Designing a nanobody against a stress-response A/B barrel protein

An arginine stands out from a helix of our target, offering both a positive charge and a long stem to pack against. The target is a stress-response A/B barrel domain-containing protein from Alphaproteobacteria. All structures and outcomes here are model predictions, and none comes from experiment.

Target sequence: MAIEHIVLLEKKDDATDDQTQAALAGIKSLKEKIPGVLEVKISDNITDRAPYSHGAIITMQDRETLAGYGPHPAHQEVLQLLDPVAANLVVVDIEI

Starting nanobody: EVQLVESGGGLVQAGGSLRLSCVASGITGGRYNNAWYRQPPGNERDWVATIFDDGPSYADSVKGRFTVSRDNAKNTLYLQMNSLEPEDTATYYCWDYGERIWGQGTLVTVSS

Numbering is sequential along each chain, with no antibody scheme. Initially, the binder's CDR2 loop meets target Arg63 through Phe52, Asp54 and Ser57, while its CDR3 reaches target Ala67, Pro71 and Leu79. Each mutant is built from, and compared with, the best so far, called the working design.

1. Grafting p.Phe52Trp and p.Trp95Ser onto the starting nanobody improves its predicted grip. Trp52 covers target Arg63 and Leu66 as phenylalanine did, while Ser95 gives up packing on target Pro71. The pose shifts: binder Tyr97 leaves target Ala67, Glu99 makes a backbone hydrogen bond to target Gln76, and Arg100 pairs with target Asp83. Both substitutions carry forward, their contributions unseparated.

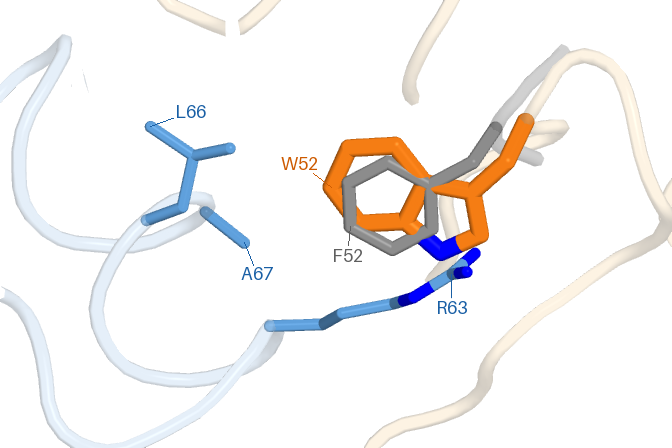
Substitution p.Phe52Trp beside target Arg63, Leu66 and Ala67, with the old side chain gray, the new one orange and target residues blue. Here and below, any dashes link polar atoms that lie close in one sampled model; only those that persist from model to model count as bonds in the text.

2. On this prediction, p.Trp52Arg with p.Ser57Gly would make binding much weaker. No reliable pose emerges. Binder Ser57 only grazed the target, so the likelier cause is replacing the aromatic ring with a positive charge beside target Arg63.

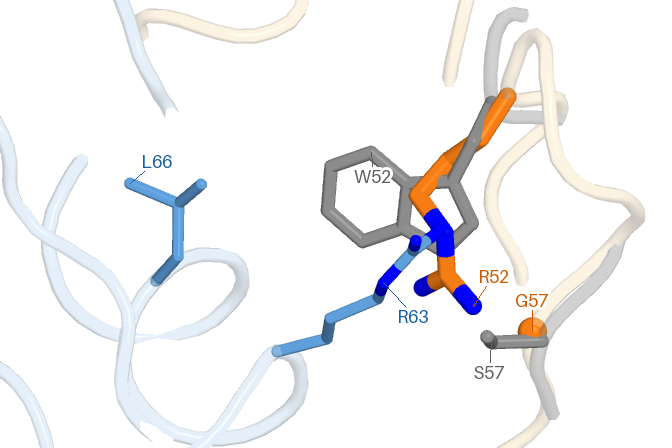
Substitutions p.Trp52Arg and p.Ser57Gly on the earlier pose, near target Arg63 and Leu66.

3. Swapped into the working design, p.Glu99Ala and p.Arg100Gly impair modelled binding. Binder position 99 loses its hold on target His75 and Gln76. Glycine cannot replace Arg100's packing on target Leu79 or its salt bridge to Asp83, and may also loosen the loop.

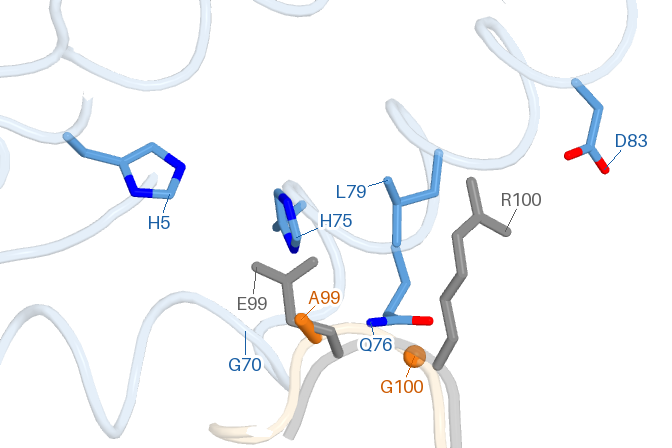
Substitutions p.Glu99Ala and p.Arg100Gly with target His75, Gln76, Leu79 and Asp83.

4. The expected consequence of p.Asp54Arg with p.Glu99Leu is greatly weakened binding. The model cannot place this mutant confidently. Binder Asp54 formed a salt bridge with target Arg63, so reversing its charge plausibly turns attraction into repulsion, although the leucine may contribute.

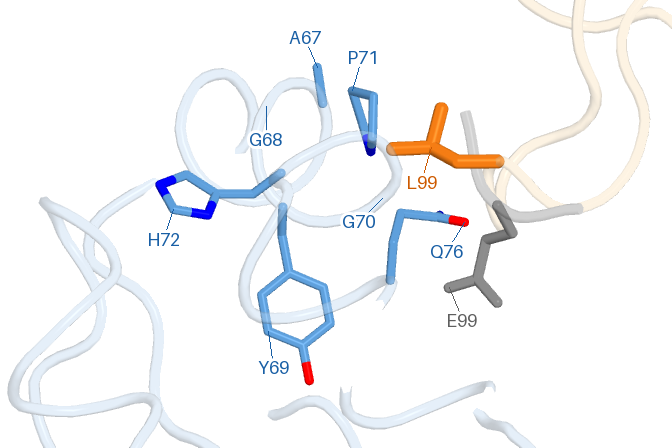
Substitution p.Glu99Leu on the earlier pose, near target Gly70, Pro71 and Gln76.

5. Adding p.Tyr58Asp and p.Gly98Ala sharply loosens the predicted grip. The pose becomes uncertain. Binder Gly98 had a backbone hydrogen bond to target Gln76, whereas Tyr58 had no lasting target contact. Either substitution might disturb its own loop.

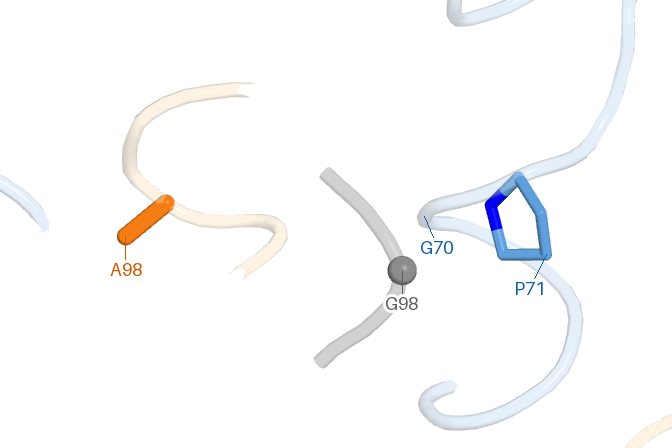
Substitution p.Gly98Ala on the earlier pose, beside target Gly70 and Pro71.

6. With p.Tyr58Lys and p.Gly98Asn, the model expects far weaker binding. Again no pose is convincing. Opposite charges at binder position 58 fare alike, so perhaps the tyrosine supports the nanobody itself, but the accompanying loss of Gly98 leaves this unresolved.

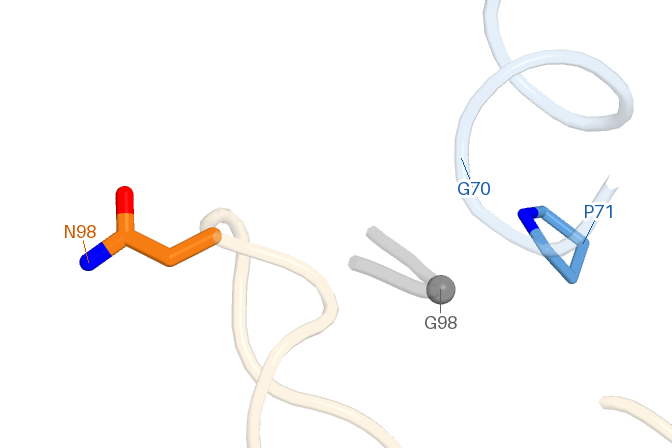
Substitution p.Gly98Asn on the earlier pose, beside target Gly70 and Pro71.

7. Introducing p.Glu99Gln and p.Arg100Lys impairs computed binding. Gln99 only brushes the target around His75 and Gln76, without the earlier backbone hydrogen bond. Lys100 stays positive yet holds neither target Leu79 nor Asp83, suggesting that charge alone cannot stand in for arginine here.

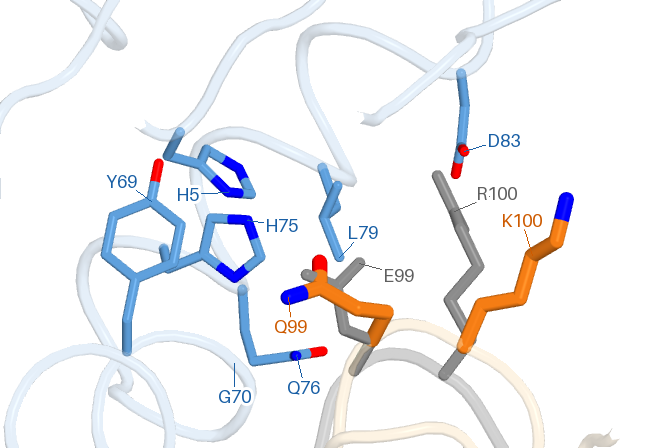
Substitutions p.Glu99Gln and p.Arg100Lys with target His75, Gln76, Leu79 and Asp83.

8. The result of p.Thr50Val, p.Ser57Gln and p.Gly98Tyr is strengthened binding in the model. Val50 and Gln57 make only glancing contacts, but Tyr98 reaches a target strand, packing on Val91 and hydrogen-bonding to the Leu89 backbone. As the pose shifts, binder Glu44 meets target Pro73, Trp102 bonds to target Gln76, and Tyr37 loses its bond to target Ala67. The strand contact may explain the gain, though it is not tested alone. All three substitutions are kept.

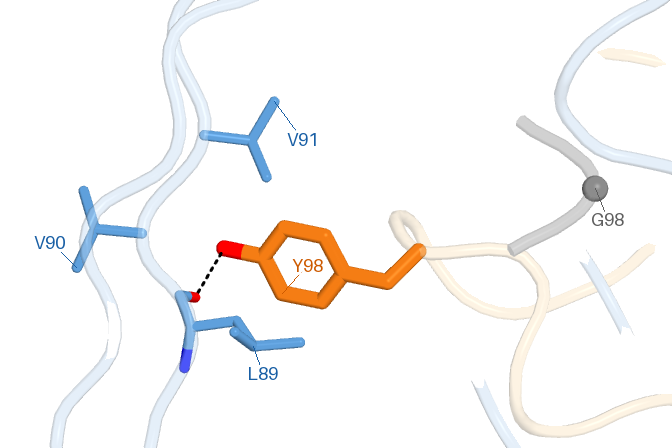
Substitution p.Gly98Tyr near target Leu89, Val90 and Val91, with the old binder laid onto the new pose.

9. Grafting on p.Glu99Leu and p.Arg100Asn leaves the predicted grip about the same. Leu99 keeps the backbone bond to target Gln76 and adds packing on Pro71. Asn100 still rests on target Leu79 but loses the Asp83 salt bridge, while binder Tyr98 gains contacts with target His5, Leu66 and Asp93. Gains and losses may cancel, and the working design stands.

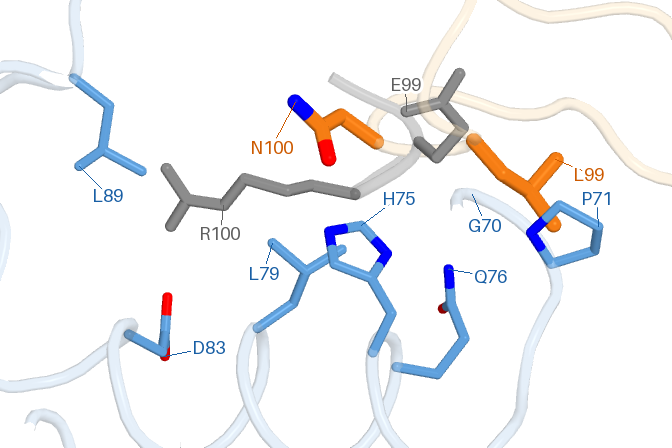
Substitutions p.Glu99Leu and p.Arg100Asn with target Pro71, Gln76, Leu79 and Asp83.

10. By this prediction, p.Asp54Lys with p.Glu99Ala would weaken binding greatly. No trustworthy pose remains. As in mutant 4, a positive side chain replaces the acidic partner of target Arg63, making repulsion a reasonable suspect.

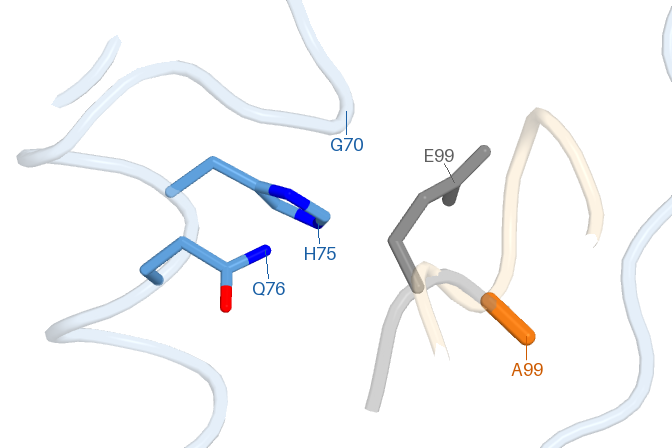
Substitution p.Glu99Ala on the earlier pose, near target Gly70, His75 and Gln76.

11. Swapped in together, p.Trp52Asp and p.Glu99Ser severely impair modelled binding. The complex has no dependable pose. Aspartate might seem suited to target Arg63, but it lacks the broad surface that covered that residue and Leu66. With mutant 2, this suggests that binder position 52 needs a ring more than a charge.

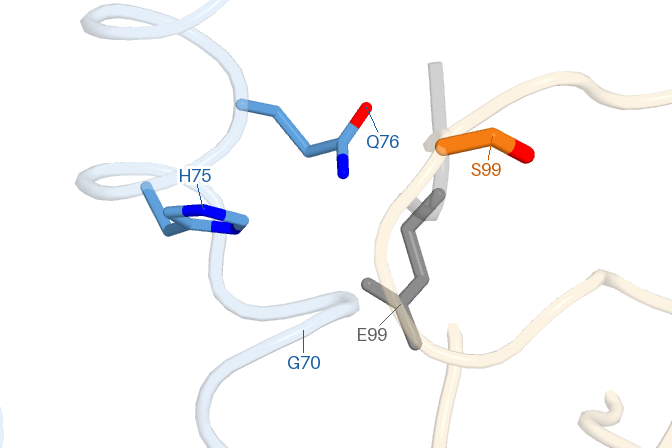
Substitution p.Glu99Ser on the earlier pose, near target Gly70, His75 and Gln76.

12. The computed consequence of p.Trp52Phe with p.Glu99Ala is strengthened binding. Phe52 still covers target Arg63 and Leu66. Ala99 retains the Gln76 bond, which needs only its backbone, and packs on target Gly70 and Pro71. Binder Val50 settles on target Ala67 and Tyr98 engages target His5 and Asp93, although the Asp83 salt bridge goes. Both substitutions are kept. Alanine's acceptance here points toward Lys54 as the problem in mutant 10.

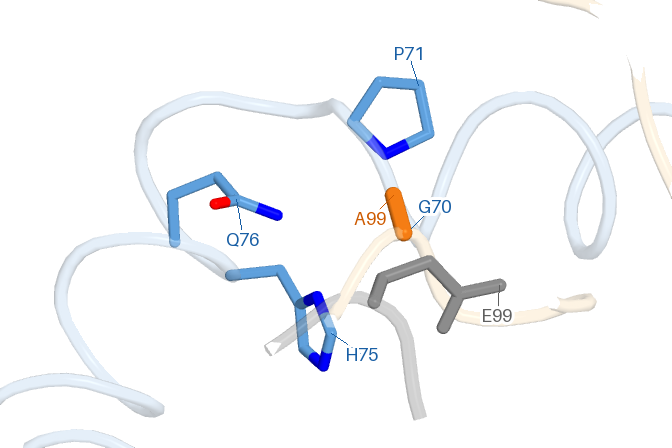
Substitution p.Glu99Ala with target Gly70, Pro71, His75 and Gln76.

13. Placing p.Gln57Ala and p.Tyr98Lys in the working design greatly loosens its predicted grip. The model finds no settled pose. Binder Gln57 scarcely touched the target, whereas Tyr98 packed on target His5, Val91 and Asp93. Lysine could pair with that aspartate, but probably suits this partly nonpolar surface poorly.

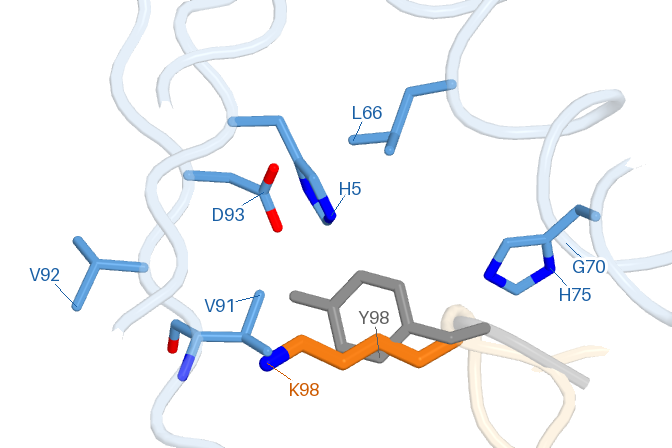
Substitution p.Tyr98Lys on the earlier pose, near target His5, Val91 and Asp93.

14. Combining p.Gln57Ala, p.Tyr98Lys and p.Arg100Lys would, on this prediction, make binding far weaker. The pose is again unresolved. Replacing the arginine that lay on target Leu79 brings no rescue, and the other two substitutions already lose the pose without it.

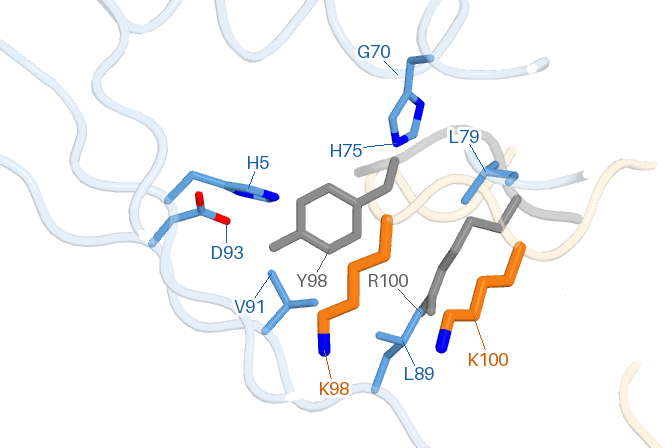
Substitutions p.Tyr98Lys and p.Arg100Lys on the earlier pose, near target His5, Leu79, Val91 and Asp93.

15. Swapped into the working design, p.Phe52Trp and p.Tyr98Leu boost predicted binding. Trp52 keeps the packing on target Arg63 and Leu66, and Leu98 fits against target His5, Tyr69 and Val91. Binder Tyr97 takes over the hydrogen bond to target Asp93 and packs on Leu66, so the smaller leucine may make room for its neighbour. Both substitutions carry forward. Since swaps in either direction at position 52 accompany gains, neither ring is shown to be superior.

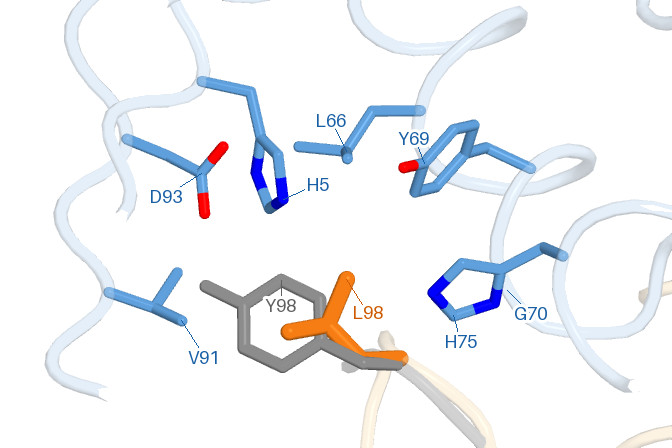
Substitution p.Tyr98Leu with target His5, Leu66, Tyr69, Val91 and Asp93.

16. The modelled consequence of p.Leu98Tyr with p.Ala99Tyr is much weakened binding. Tyr98 reclaims the bond to target Asp93, and Tyr99 keeps alanine's contacts. Binder Tyr97 loses that bond and its packing on target Leu66, while Val50 leaves target Ala67. Three adjacent tyrosines may crowd the loop, but the contacts do not fully explain so large a drop.

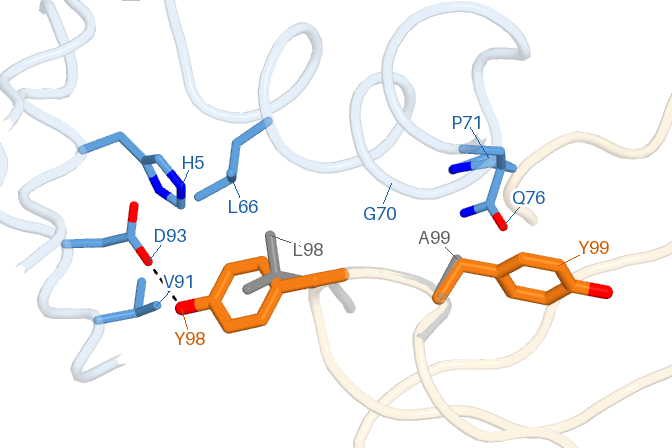
Substitutions p.Leu98Tyr and p.Ala99Tyr with target His5, Gly70, Pro71, Val91 and Asp93.

17. Grafting on p.Asp54Gln and p.Leu98Trp markedly loosens the expected grip. No pose is well supported. Neutral glutamine cannot form the salt bridge with target Arg63, and tryptophan may be too bulky between target His5, Tyr69 and Val91. Either could be responsible.

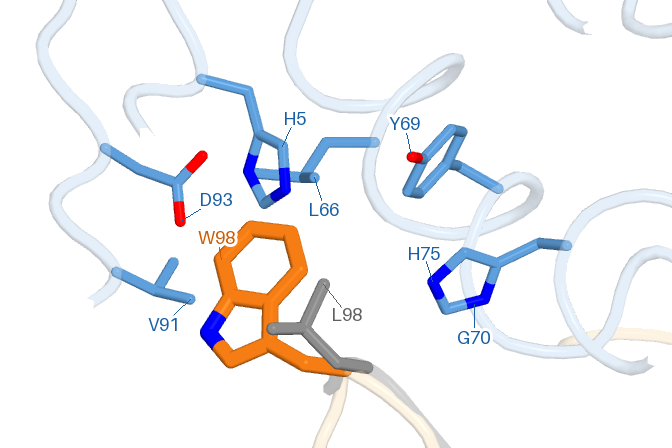
Substitution p.Leu98Trp on the earlier pose, near target His5, Tyr69 and Val91.

18. With p.Leu98Ser, p.Ala99Thr and p.Arg100Gly, predicted binding would be far weaker. All three positions now merely skim the target, losing firm contact with Tyr69, Pro71, Leu79 and Val91. Binder Tyr37, Arg45 and Tyr97 gain contacts along target Ala67 to Pro71, but these apparently cannot replace the lost nonpolar packing.

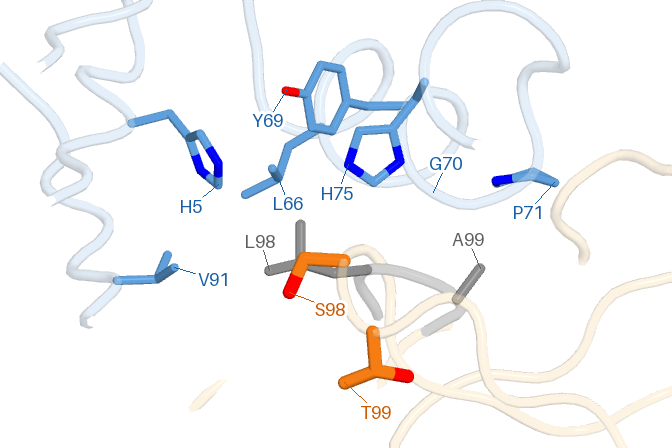
Substitutions p.Leu98Ser and p.Ala99Thr with target His5, Tyr69, Pro71 and Val91.

The best design overall is mutant 15, with a confidently modelled interface and far stronger predicted binding than the start. It carries p.Thr50Val, p.Phe52Trp, p.Ser57Gln, p.Trp95Ser, p.Gly98Leu and p.Glu99Ala.

Final sequence: EVQLVESGGGLVQAGGSLRLSCVASGITGGRYNNAWYRQPPGNERDWVAVIWDDGPQYADSVKGRFTVSRDNAKNTLYLQMNSLEPEDTATYYCSDYLARIWGQGTLVTVSS

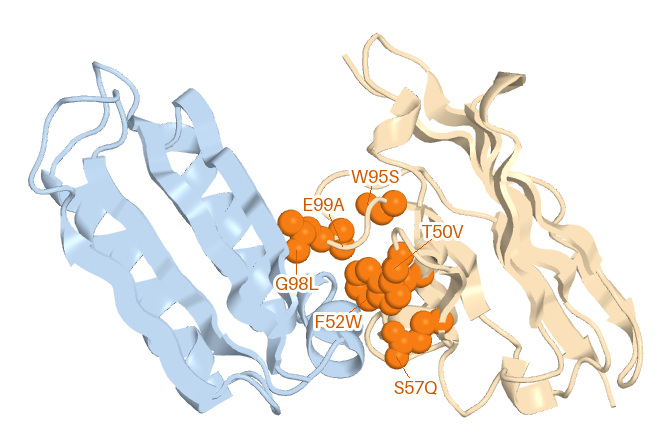
The final complex, with the target pale blue, the binder pale orange and side chains that differ from the start as orange spheres.

What does this target want? Around its Arg63 and Leu66, the predictions favor an aromatic ring at binder position 52 and aspartate at 54. At its His5, Tyr69 and Val91 they favor leucine at 98, with Tyr97 bonding to target Asp93, though tyrosine at 98 also serves. Alanine suffices at 99, packing on target Gly70 and Pro71 while its backbone bonds to Gln76. Position 100 should cover target Leu79, as arginine does, but the Asp83 salt bridge appears dispensable. Binder Tyr37, Glu44, Trp47, Val50 and Trp102 complete the contact with the target's helices and loop.

The predictions disfavor charge at binder position 52, loss of the acid at 54, lysine, serine or tryptophan at 98, paired tyrosines at 98 and 99, glycine or lysine at 100, and replacement of Tyr58. Each of these warnings is an inference from mutants carrying more than one substitution.